Student: The target is the DUF4325 domain-containing protein from Candidatus Nitrosocosmicus oleophilus.

Target sequence: MIAIHVIFIRDFISEDLKIKKSAATLVEKLIEDIPSNDIIIDFSNVNSITPEFVHQYLISKRKIKKEIHEVNLPSYVESIISKAQKSIKVT

Starting minibinder: RFRRFFASSDRRLISMMIVIDPNDDGSRTYTFDFEFKDEDGNPFRLTVEYTIDADGNTSQDLYGDRYDDPELRADAEAYADETVAQLAQ

Computed backbone of the complex, before any changes:
Amino acid sequence: MIAIHVIFIRDFISEDLKIKKSAATLVEKLIEDIPSNDIIIDFSNVNSITPEFVHQYLISKRKIKKEIHEVNLPSYVESIISKAQKSIKVT
Amino acid sequence: RFRRFFASSDRRLISMMIVIDPNDDGSRTYTFDFEFKDEDGNPFRLTVEYTIDADGNTSQDLYGDRYDDPELRADAEAYADETVAQLAQ
């Protein structure tokens, strides 16, 4: 049995995910305080997301110990994440 | 691009839990427990049990509050189907 807490990111931030500080606050404060160790972040109902938001999101994820999974990402965001993860590892 | 789920304005999804149970017979059950608020702020809950048997056959059972609302049912069933597909990869 695995219990997963699901968060719709649009409901906690905005339909337009642009501000780096909002990514940090979501992950480092809101998600960190959820009792569950397994979290799904659902990207449904979002209109836009910037690479700056994605980079901060990934940085903030590395600061906490929870198992965070993403669902319903558009393919261009998946590409941003892949490139950012390669850059972080190399540097 | 982005998927749309639970976008109706007359109710708001507040929280959701997914419980994944591997069963001894080789089937697996994904239980989606949704909590909403209506326009008046009153909470209500809906559950989808999504089962994949050992042969790969799928079934859904839906129960709880507002289970007879066709738009909500369609959203909840579609969400469960899509999410299980993504989690099973």
């Amino acid at each position: 049995m695995i219990a997963i807490h699901v968060i719709f990111i649009r409901d906690f931030i905005s339909e337009d995910l642009k501000i780096k500080k909002s990514a940090a606050t979501l992950v480092e404060k809101l998600i960190e305080d959820i009792p569950s160790n397994d979290i799904i972040i659902d990207f449904s109902n979002v209109n836009s997301i910037t690479p700056e938001f994605v980079h901060q999101y990934l940085i903030s994820k590395r600061k906490i110990k929870k198992e965070i999974h993403e669902v319903n990402l558009p393919s261009y965001v998946e590409s941003i994440i892949s490139k950012a993860q390669k850059s972080i590892k190399v540097t | 691009r982005f998927r749309r789920f639970f976008a109706s304005s007359d109710r708001r999804l507040i929280s959701m839990m997914i419980v994944i149970d591997p069963n001894d017979d080789g089937s697996r059950t994904y239980t989606f427990d949704f909590e909403f608020k209506d326009e008046d702020g009153n909470p209500f809950r809906l559950t989808v049990e999504y089962t994949i048997d050992a042969d790969g056959n799928t079934s859904q059972d839906l129960y709880g509050d507002r289970y007879d609302d066709p738009e909500l049912r369609a959203d909840a069933e579609a969400y469960a189907d899509e999410t299980v597909a993504q989690l099973a990869q």

Tutor: All structures and binding effects here are model predictions, so experiments might show something different.

Student: Claim: the R3W/R4N variant is predicted to bind better than the starting design. Agree or disagree?

Tutor: Disagree; it is predicted to bind far worse. In the binder's opening loop, R3 forms a backbone hydrogen bond with target N45 and rests against target N72, while R4 hydrogen-bonds to target N45 and N47. The variant cannot be placed reliably, so there are no new contacts to compare. The starting design remains the parent, the best so far.

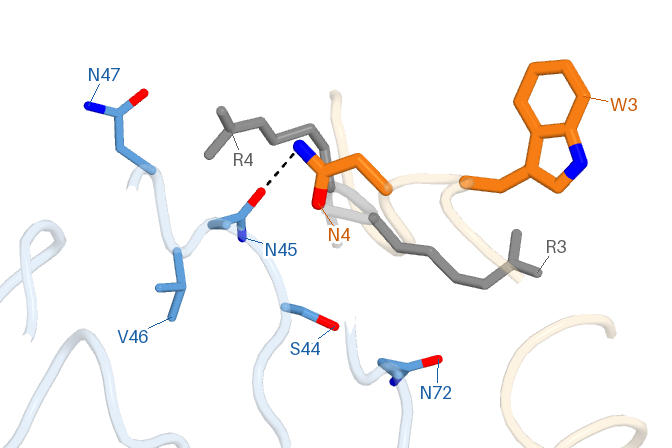
R3W/R4N near target N45, N47 and N72, with old side chains gray, new ones orange and target residues blue. Each close-up shows one of several predicted models, with close polar atoms joined by dashes; the discussion ignores those that don't recur across predictions.

Student: Is predicted binding enhanced by M17W/Y79F?

Tutor: No, it is greatly diminished. On the binder's first strand, W17 keeps methionine's contacts with target A3 and H5 but trades I4 for P35. In the binder's helix, Y79 touches target F8 and hydrogen-bonds to D42; phenylalanine lacks the hydroxyl and holds neither. The binder also shifts, and either swap could be responsible.

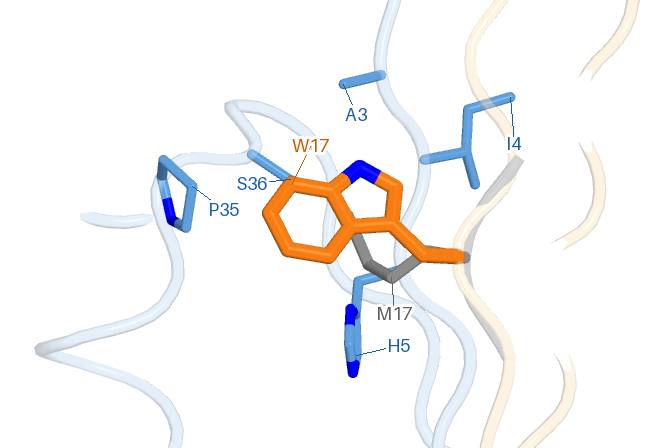
M17W near target A3, H5 and P35, with the old binder laid onto the new pose.

Student: True or false: R1N/L13P would boost the predicted affinity.

Tutor: True, it goes up, and this becomes the parent. Binder N1 settles against target P74, which arginine only grazes, while P13 on the first strand keeps leucine's contact with target F8. Binder R4 gains a hydrogen bond to the backbone of target V46, and binder F5 meets target S44, so the pair may seat the loop better.

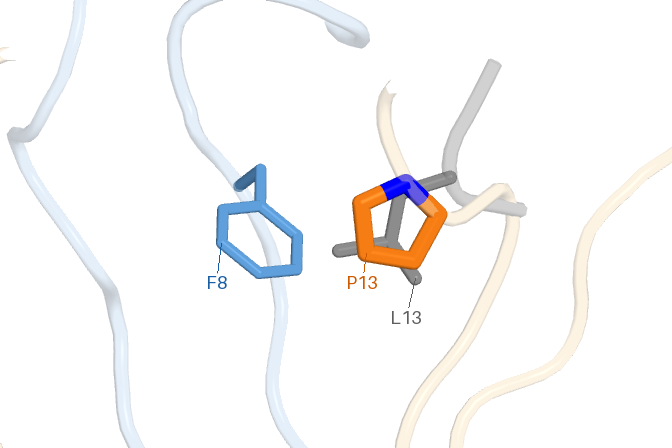
L13P beside target F8.

Student: Is F2N/Q86Y predicted to undermine what the parent does well?

Tutor: Yes, severely. Binder F2 lies across target F43, V46, N47, S48, I49 and P74, whereas the smaller, polar asparagine reaches only P74. In the helix, Y86 gives up glutamine's hydrogen bonds to target N72 and bonds to H69. The loop also loses backbone bonding to target N45. Removing an aromatic anchor is a plausible cause, though it isn't isolated.

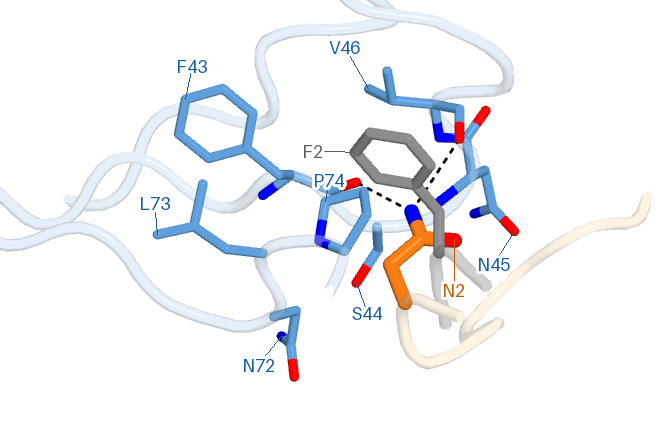
F2N near target F43, V46 and P74.

Student: Compare R3K/Q86R with the parent: which is predicted to bind more tightly?

Tutor: The parent. Binder K3 keeps arginine's charge and its contacts with target N45 and N72. Binder R86, however, leaves target V71 and N72 for a hydrogen bond to the backbone of E70. The larger visible change is at 86, but both swaps may contribute.

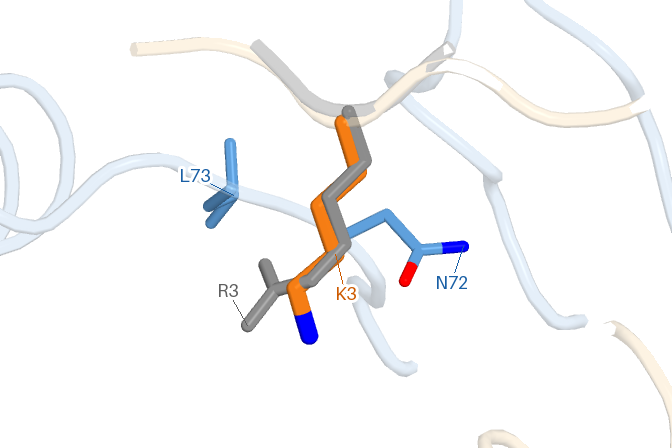
R3K near target N72 and L73.

Student: Is predicted binding diminished in the M16A/Q86Y variant?

Tutor: No, it is enhanced, and both swaps carry forward. On the first strand, A16 loses methionine's contact with target F8 but stays backbone-paired with target V6. Binder I14 now pairs with the backbone of target F8 and touches F12, so a smaller side chain may let the strands close together. Binder Y86 keeps only target V71, suggesting that glutamine's bonds to target N72 are dispensable.

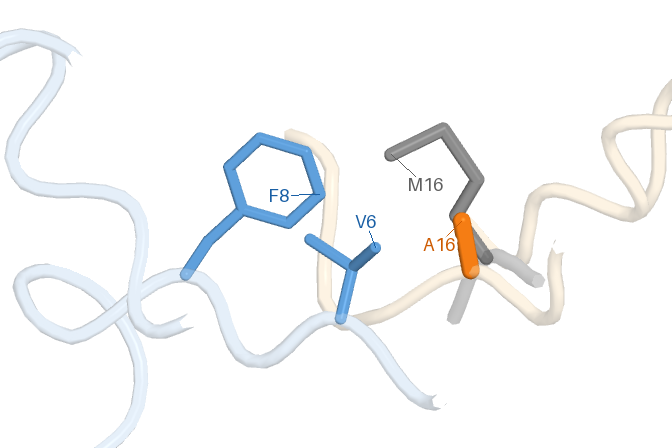
M16A beside target V6 and F8.

Student: Claim: I14V/M17L/D61R is modelled as a better binder than the parent. Agree or disagree?

Tutor: Agree, it is predicted to bind better and becomes the parent. Binder V14 keeps isoleucine's contacts with target F8 and F12 and adds D11. Binder L17 only brushes target A3 and H5, where methionine packs, and position 61, on the fourth strand, has no stable target contact either way. These contacts don't clearly explain the gain.

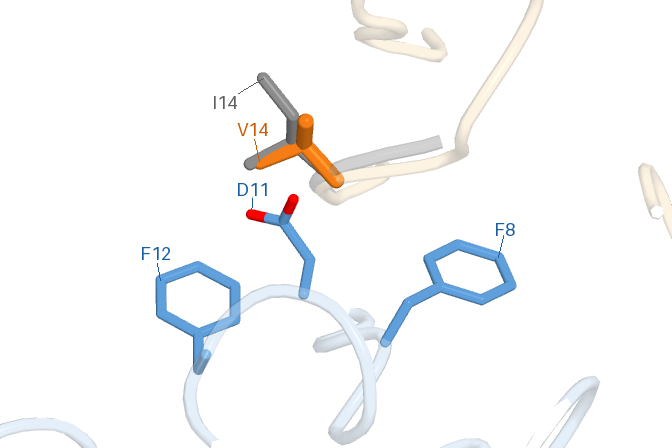
I14V near target F8, D11 and F12.

Student: Does D21I/Y86K enhance the computed binding?

Tutor: No, it is essentially unaltered, so the parent stays. Binder D21, on the first strand, hardly reaches target M1, and isoleucine makes no lasting contact. Binder K86 only skims target V71 and N72, where tyrosine rests on V71. That packing may matter little, unless the swaps offset each other.

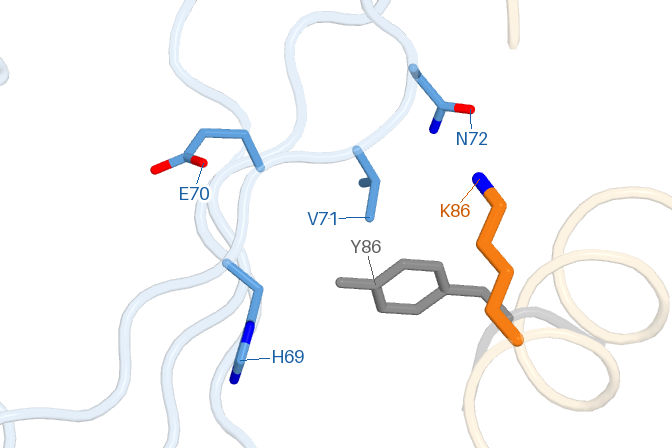
Y86K near target V71 and N72.

Student: True or false: R3F/A7H/A16I would raise the expected affinity.

Tutor: False; it drops sharply. Binder F3 loses arginine's hold on target N45 and N72, and H7, also in the loop, loses alanine's faint touch on N45. Binder F2 comes away from target F43, V46 and N47. Although binder I16 keeps target V6 and adds F8, that seemingly cannot make up for a loosened loop.

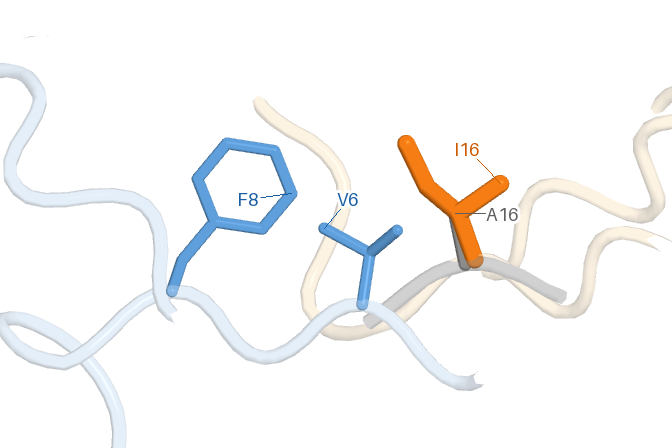
A16I beside target V6 and F8.

Student: In the predictions, does R12Q/F34M/K37E undermine the parent's binding?

Tutor: Yes, badly. Binder R12 and K37, on the first and second strands, each form a salt bridge with target D11. Neutral Q12 hydrogen-bonds to target R10 and N45 instead, and E37, now negative like D11, has no stable partner on the target. Lost charge pairing is a likely cause. Binder position 34 stays off the interface, though it could affect the fold.

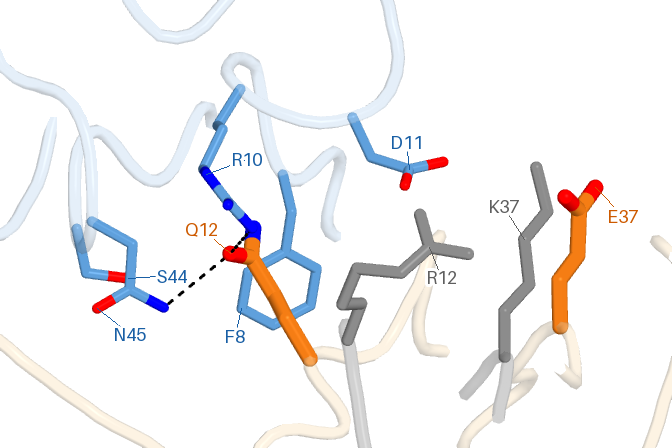
R12Q/K37E near target R10, D11 and N45.

Student: Between P13A/L87Y and the parent, which is expected to bind more tightly?

Tutor: The parent is. Binder A13 touches target F8 as proline does, and Y87 in the helix adds target I40 to leucine's contact with I4. But binder F2 loses target F43, and binder R4 loses its bond to the backbone of target N45. Proline's rigidity may help position the loop, or the bulkier tyrosine may disturb the fit.

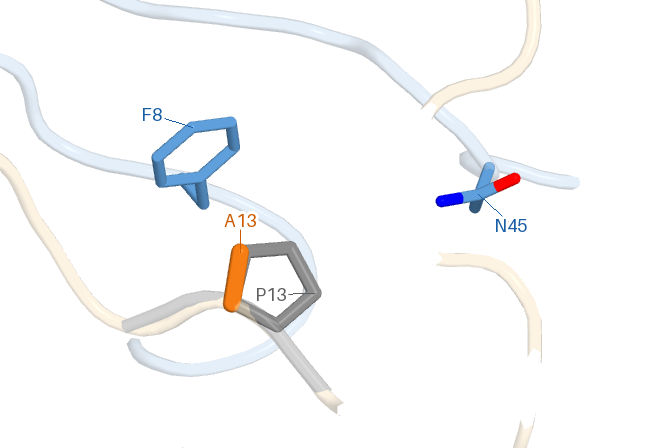
P13A near target F8 and N45.

Student: Is modelled binding diminished with A16Y/Y86I?

Tutor: Yes, greatly. In the parent, A16 sits against target V6 and Y86 against target V71, but no dependable arrangement emerges for the variant. A large ring at 16 might crowd the paired strands, though there are no contacts to confirm it.

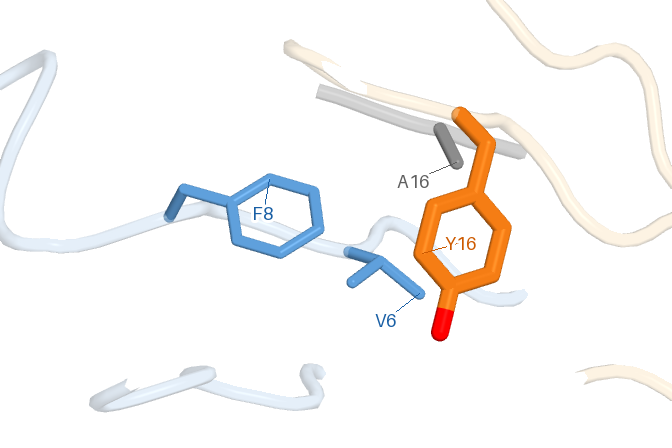
A16Y beside target V6 and F8.

Student: Claim: V14I/S15W beats the parent in predicted binding. Agree or disagree?

Tutor: Disagree; it is predicted to bind worse. Binder W15 lies against target H5, which serine scarcely reaches. However, binder I14 keeps target F8 and F12 while losing D11, and binder K37 loses its salt bridge to that same aspartate. The losses around D11 may outweigh the new packing.

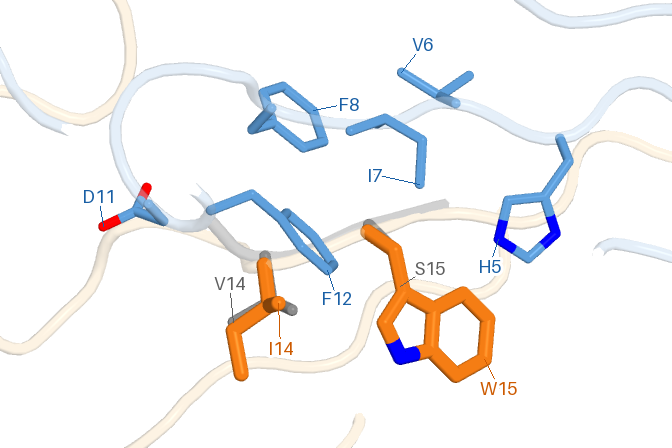
V14I/S15W near target H5, F8, D11 and F12.

Student: Is binding predicted to be enhanced by R3S/A16Q?

Tutor: No, it is much diminished. Serine shortens the side chain that meets target N72, and glutamine puts a longer, polar one beside hydrophobic target V6. Either could hurt, but without a trustworthy model of the bound variant the cause stays open.

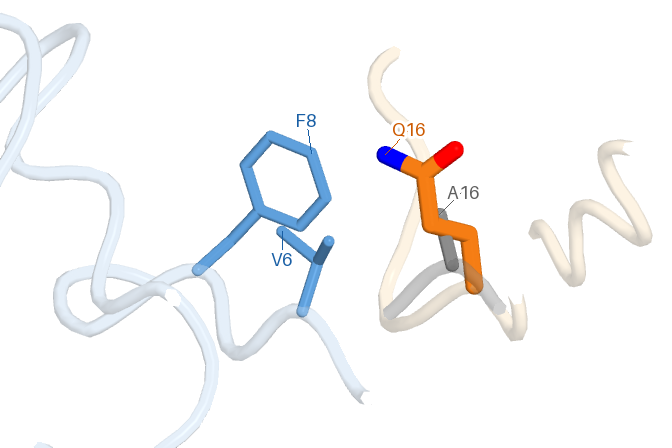
A16Q beside target V6 and F8.

Student: True or false: A16N/V19I would boost the computed affinity.

Tutor: False; it falls a long way. The local contacts don't explain it: binder N16 keeps alanine's backbone bond and packing with target V6, and binder I19 adds target A3 to valine's contact with M1. The visible losses are in the loop, where binder R4 and F6 lose hydrogen bonds to target N45.

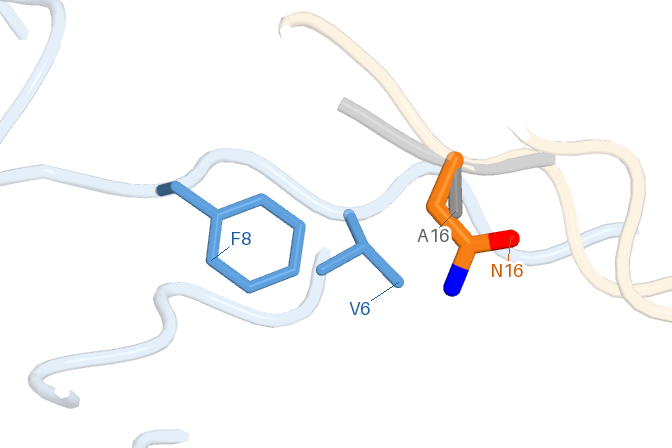
A16N beside target V6 and F8.

Student: Is F2R/F6L/I18E expected to undermine the parent's hold on the target?

Tutor: Yes, heavily. Binder R2 leaves phenylalanine's largely hydrophobic patch for target I40 and V71, the binder shifts, and its residues 3 and 6 lose their bonds to target N45. Binder E18 keeps isoleucine's backbone pairing with target I4 but sets a charge against target V6. Both new charges seem ill suited to the sites they inherit.

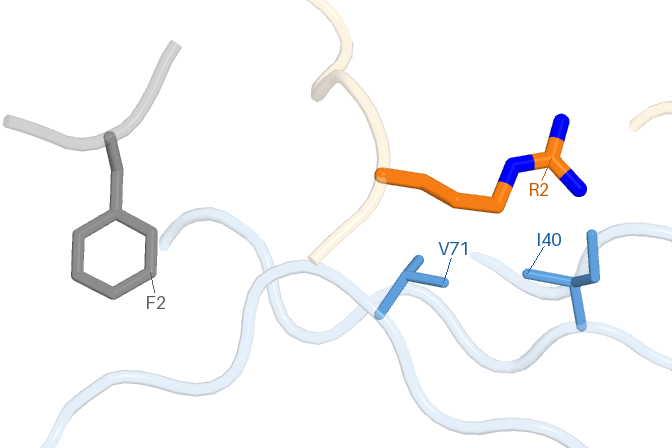
F2R near target I40 and V71, with the old binder laid onto the new pose.

Student: Compare F6Y/I20L with the parent: which has the tighter predicted binding?

Tutor: The parent, by a wide margin. Binder L20 keeps isoleucine's backbone bond and packing with target I2. Binder Y6 loses the bond that phenylalanine's backbone makes to target N45, and binder F2 slips off target F43, V46 and N47. Even conservative swaps can apparently unseat the loop, though the contacts don't show how.

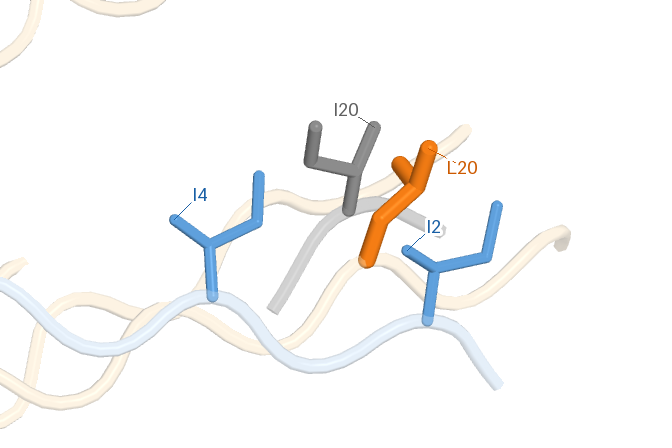
I20L beside target I2 and I4.

Student: Which design is best overall?

Tutor: The one combining R1N/L13P, M16A/Q86Y and I14V/M17L/D61R. It is predicted to bind far better than the start, with a confidently modelled interface.

Its sequence: NFRRFFASSDRRPVSALIVIDPNDDGSRTYTFDFEFKDEDGNPFRLTVEYTIDADGNTSQRLYGDRYDDPELRADAEAYADETVAYLAQ

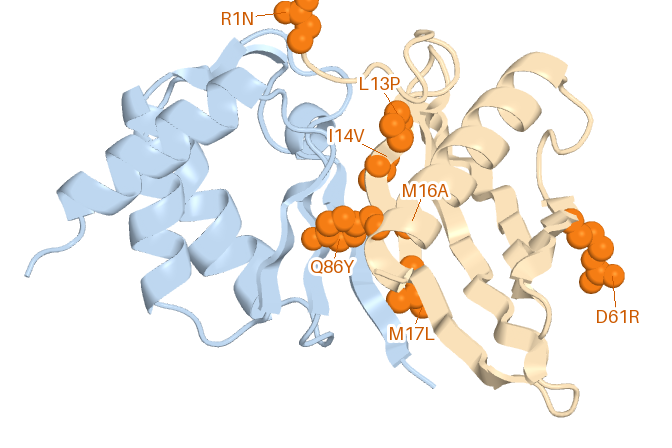
The whole final complex, with the target pale blue, the binder pale orange and side chains that differ from the start as orange spheres.

Student: What does this target want from a binder?

Tutor: The predictions favor a strand paired with the target's edge, with binder 14, 16, 18 and 20 backbone-bonded to target F8, V6, I4 and I2. Since swaps always come in groups, side-chain preferences are inferences. They point to proline at 13, valine at 14, a small alanine at 16 and hydrophobic isoleucines at 18 and 20, with positive charges at 12 and 37 facing target D11.

They also favor a well-seated opening loop, with aromatic F2 on the target patch around F43, V46 and P74, and R3 through F6 hydrogen-bonding around target N45. In the binder's helix, Y79 offers a ring for target F8 and a hydroxyl for D42, and L87 covers target I4, while position 86 looks more tolerant.

The changes to avoid appear to be polar or charged residues at binder position 2, replacing R3, enlarging A16, and removing the partners of target D11. Extra packing elsewhere is not predicted to pay when the loop or those salt bridges give way.